Student: The target is a bacterial flavin reductase: MKRTPITFSQLKAQPFEIFNTGWFILSAGDFAKGEYNGMTISWGSFGTLWGKPFAMVVVRPQRHTLPFLDNGDSFTLSAFGPEHKDALKFFGSKSGAQFDKFKETGLIAEAAQSVAAPAIAEAELVIECRKTYADWMKPECFIDTKAIADWYPAKDFHKIVFGEVTAVSAVEKYWK

The starting binder is a nanobody: EVQLVESGGGLVQAGGSLRLSCVASGIDIDGAYMAWYRQPPGNERDWVATIDVDFPQYADSVKGRFTVSRDNAKNTLYLQMNSLEPEDTATYYCWDAEDQIWGQGTLVTVSS

Tutor: All structures and binding effects here are computed predictions, not measurements.

Student: Numbering each chain sequentially, which way does the binder change Q57E move binding?

Tutor: Neither way, in the prediction. This CDR2 residue still rests on the target's A154 and gains a hydrogen bond to Q62, but its new negative charge lies near D156. Attraction and repulsion may cancel. The starting sequence remains the working design.

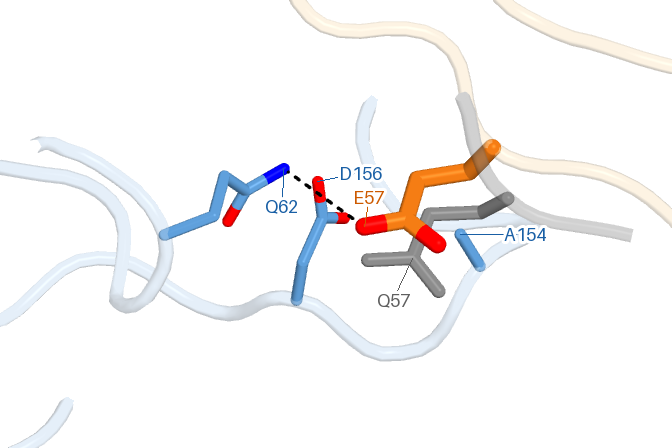
Q57E beside target Q62, A154 and D156, with the old side chain gray, the new one orange and target residues blue. Dashes in these pictures mark polar contacts in a single prediction; the text goes by what most predictions agree on, which may be fewer bonds.

Student: Does D52K, also in CDR2, help or hurt?

Tutor: It hurts predicted binding. The aspartate forms a salt bridge with the target's R60, whereas lysine hydrogen-bonds to S42 and lies against W43. Those contacts apparently cannot replace the charge pair, so D52 stays.

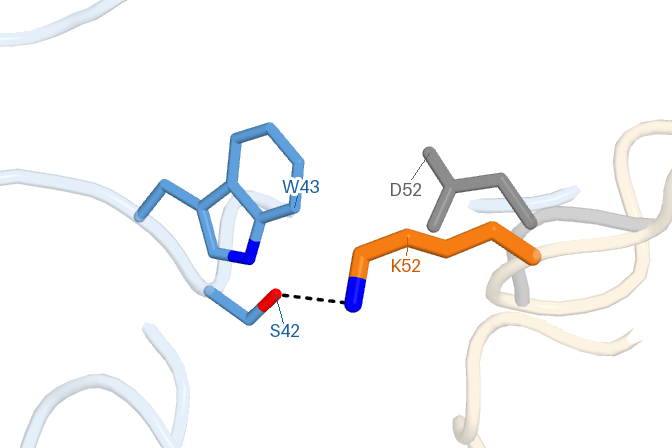
D52K with target S42 and W43, the old binder overlaid on the new pose.

Student: Is Y33I, in CDR1, better, worse or a tie?

Tutor: Far worse in the prediction, and it is dropped. Tyrosine lies against the target's R60 and W151 and hydrogen-bonds to the W151 backbone. Isoleucine has neither ring nor hydroxyl, which may matter, but the variant has no reliable pose from which to read contacts.

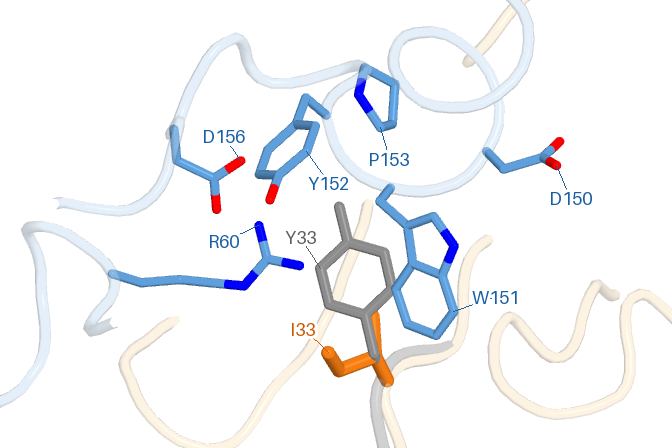
Y33I overlaid on the earlier design's pose, near target R60, W151 and D156.

Student: What does V53I do in CDR2?

Tutor: Predicted binding improves. Valine touches the target's R63 and G92 through K94; with isoleucine, the binder shifts and the side chain meets W23 and T40. Binder D30 gains a salt bridge to target K89, while binder Y33 leaves R60. The extra carbon may allow a snugger fit, though several contacts move together. V53I enters the working design.

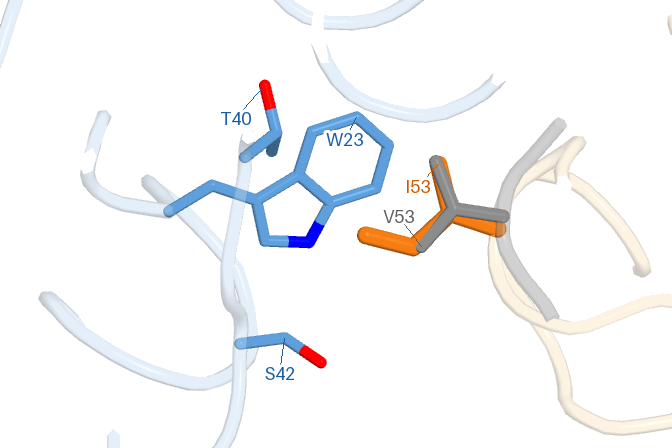
V53I with target W23, T40 and S42, the old binder overlaid on the new pose.

Student: Does nearby F55V help or hurt?

Tutor: It is predicted to hurt. Phenylalanine covers the target's Q62, R63 and S93, while valine reaches only Q62. The pose moves, costing binder Y33 its hold on W151 and binder D30 its salt bridge. Valine seems too small to brace this loop, so F55 stays.

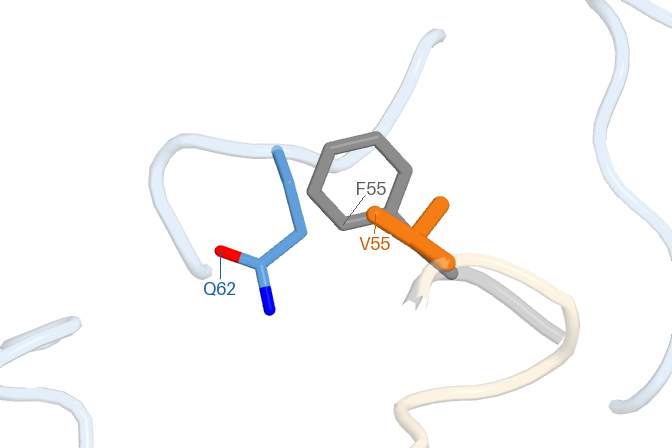
F55V with target Q62, the old binder overlaid on the new pose.

Student: How does E98Q, in CDR3, compare?

Tutor: It is a predicted tie, and is not kept. Both side chains only graze the target's W151, so the charge seems to matter little in this pose.

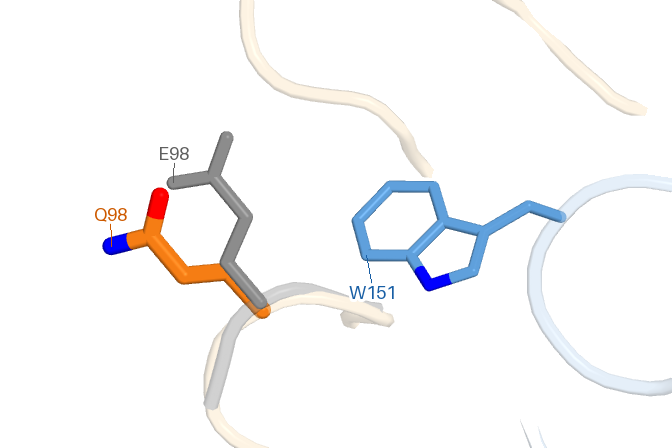
E98Q beside target W151.

Student: Does D30E, in CDR1, move binding either way?

Tutor: No real shift is predicted. The longer glutamate preserves the salt bridge to the target's K89 and adds some packing against it, with no evident benefit. D30 stays.

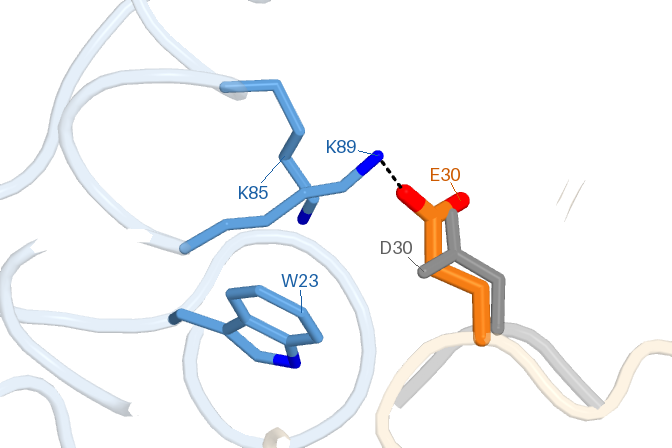
D30E near target W23, K85 and K89.

Student: Does Y33S help or hurt?

Tutor: It hurts, by the prediction. Serine still touches the target's W151 but loses the hydrogen bond to its backbone, probably because it is too short. Binder W95 also loses contact with target D150. Although binder D54 gains salt bridges to R60 and R63, the change is dropped.

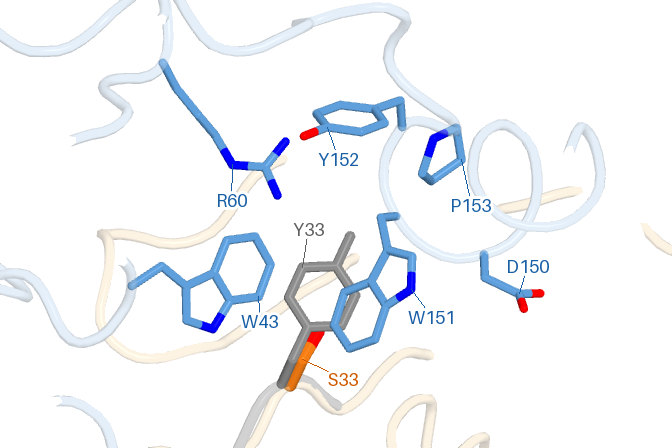
Y33S among target W43, R60 and D150 through P153.

Student: Where does the F55W trial land?

Tutor: At a predicted tie. Tryptophan keeps the target's R63 and S93 and trades Q62 for S95. Given the valine result, a broad aromatic side chain seems useful here, but extra size brings no clear gain. F55 remains.

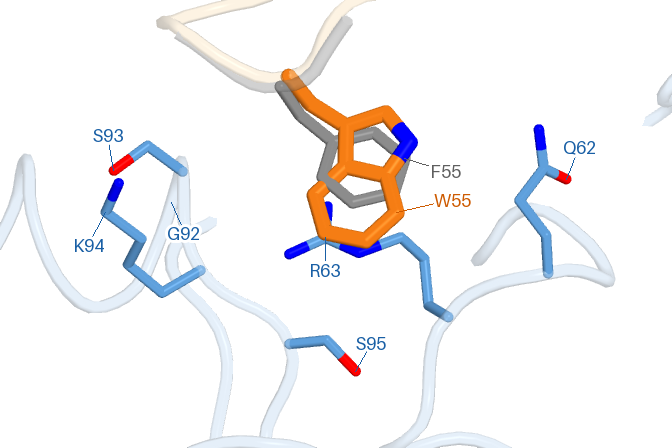
F55W beside target Q62, R63 and G92 through S95.

Student: Which way does D30S take binding?

Tutor: Predicted binding holds about level. Serine gives up the salt bridge to the target's K89 and just brushes S93. The binder resettles, with its Y33 reaching R60 and P153 and its D52 hydrogen-bonding to Q62. These may compensate, so the salt bridge looks dispensable. The working design is unchanged.

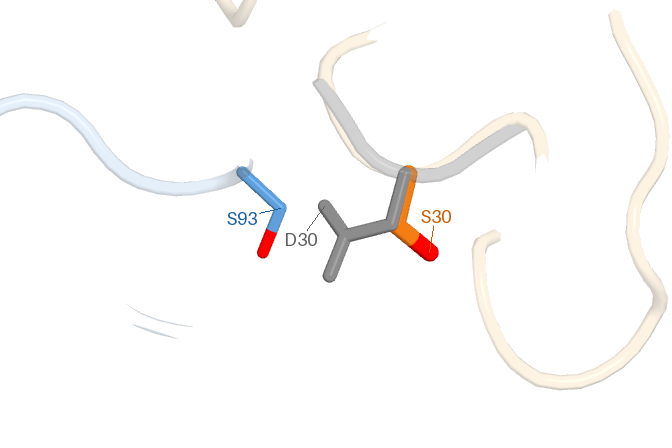
D30S with target S93, the old binder overlaid on the new pose.

Student: Is Y33L a help or a hindrance?

Tutor: A large predicted hindrance, so Y33 stays. Leucine touches the target's W151 but cannot hydrogen-bond to its backbone. Together, the three replacements suggest that this site wants tyrosine's ring and far-reaching hydroxyl. The contacts do not explain why serine suffers least.

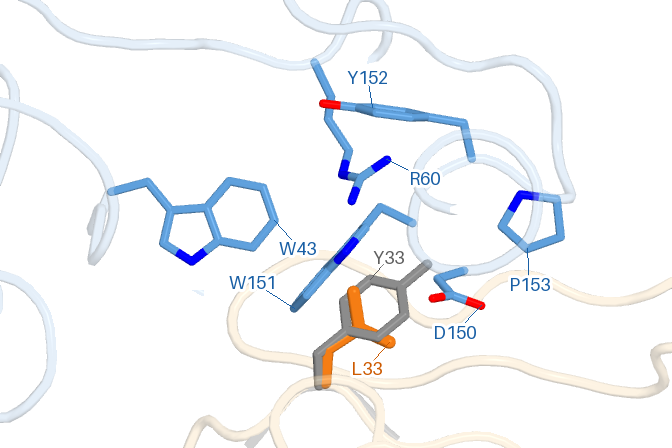
Y33L among target W43, R60 and D150 through P153.

Student: Is G31Q, in CDR1, better, worse or a tie?

Tutor: A tie, as modelled. Glycine scarcely reaches the target's W23, whereas glutamine lies against W23 and K89 and hydrogen-bonds to the K89 backbone. But the pose shifts: binder I53 leaves W23 and T40, and binder D28 replaces D30 as the partner of K89. Gains and losses seem to balance, and the change is not kept.

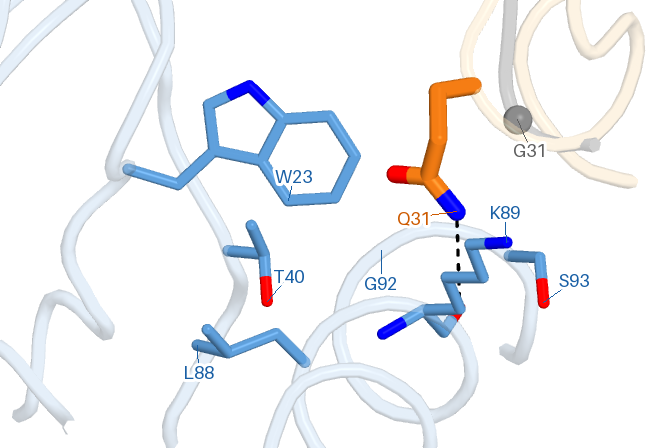
G31Q near target W23, K89 and S93, the old binder overlaid on the new pose.

Student: And which way does G31Y move binding?

Tutor: Upward, in the prediction. Tyrosine settles against the target's K89 and S93. As the pose shifts, binder Y33 gains R60 and a hydrogen bond to D156, and binder D52 bonds to Q62. The D30 salt bridge and the I53 contacts with W23 and T40 disappear. Since glutamine causes some of the same rearrangements yet only ties, the broad ring may make the difference. G31Y joins V53I in the working design.

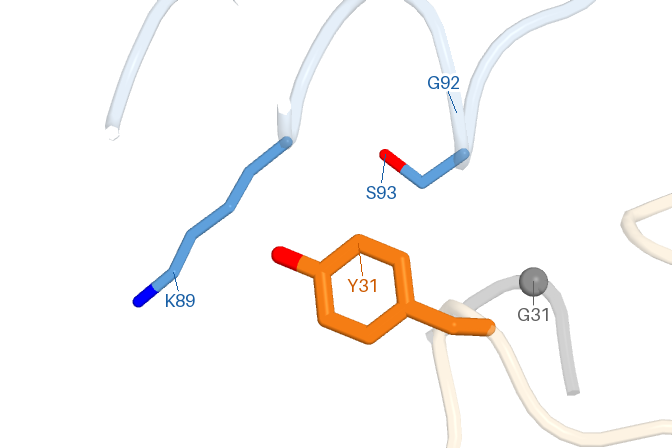
G31Y with target K89, G92 and S93, the old binder overlaid on the new pose.

Student: With Y31 in place, does F55V help or hurt?

Tutor: It again hurts predicted binding, and is dropped. Both residues now touch only the target's Q62, so the direct contacts explain little. Binder Q57 loses its hydrogen bond to target D156, suggesting that the ring helps position its neighbors.

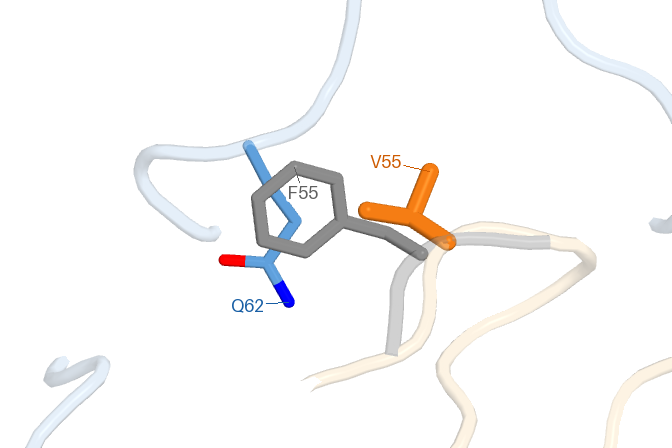
F55V beside target Q62.

Student: How does E98Q compare in this background?

Tutor: Worse, by the prediction, so E98 stays. Glutamate now rests against the target's W151, while glutamine only skims it. Binder D52 gains a salt bridge to R60 but loses its bond to Q62, and binder Y33 and Q57 both lose their bonds to D156. A change that ties in one pose can apparently disturb the hydrogen-bond network of another.

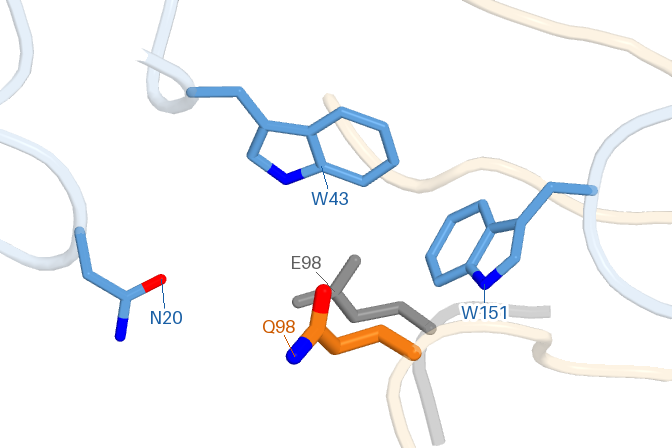
E98Q near target N20, W43 and W151.

Student: Which design is best overall?

Tutor: G31Y+V53I, which has a confidently modelled interface and is predicted to bind far better than the start: EVQLVESGGGLVQAGGSLRLSCVASGIDIDYAYMAWYRQPPGNERDWVATIDIDFPQYADSVKGRFTVSRDNAKNTLYLQMNSLEPEDTATYYCWDAEDQIWGQGTLVTVSS

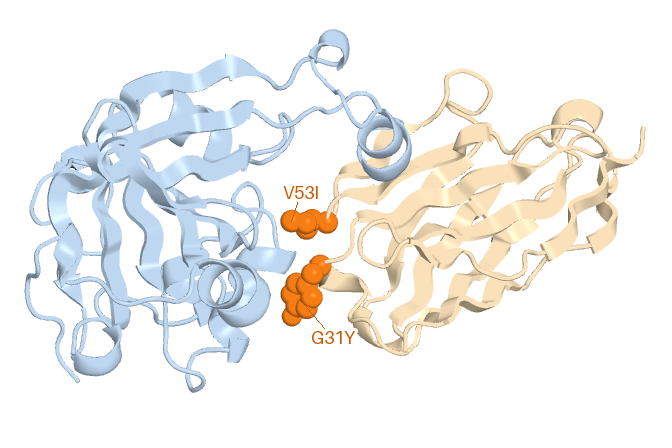
The whole final complex, with the target pale blue, the binder pale orange and the side chains that differ from the start as orange spheres.

Student: What does this target want from a binder?

Tutor: The predictions favor aromatic side chains supported by polar contacts. Binder Y33 is the most sensitive position tested, lying against target R60 and W151 and hydrogen-bonding to D156. Position 31 favors tyrosine against target K89 and S93, and position 55 a large aromatic near Q62. Position 53 prefers isoleucine to valine, ending up against target R63, S93 and K94.

Position 52 favors an acid, which pairs with target R63 in the final pose, and position 98 favors glutamate beside W151. Binder Y37, W47, W95, A97 and Q100 line the target's stretch from K146 to A154, though their contributions are untested. Positions 30 and 57 tolerate the changes tried, at least in earlier poses.

The predictions argue against small or aliphatic residues at 33, valine at 55, a positive charge at 52 and, once Y31 is present, glutamine at 98.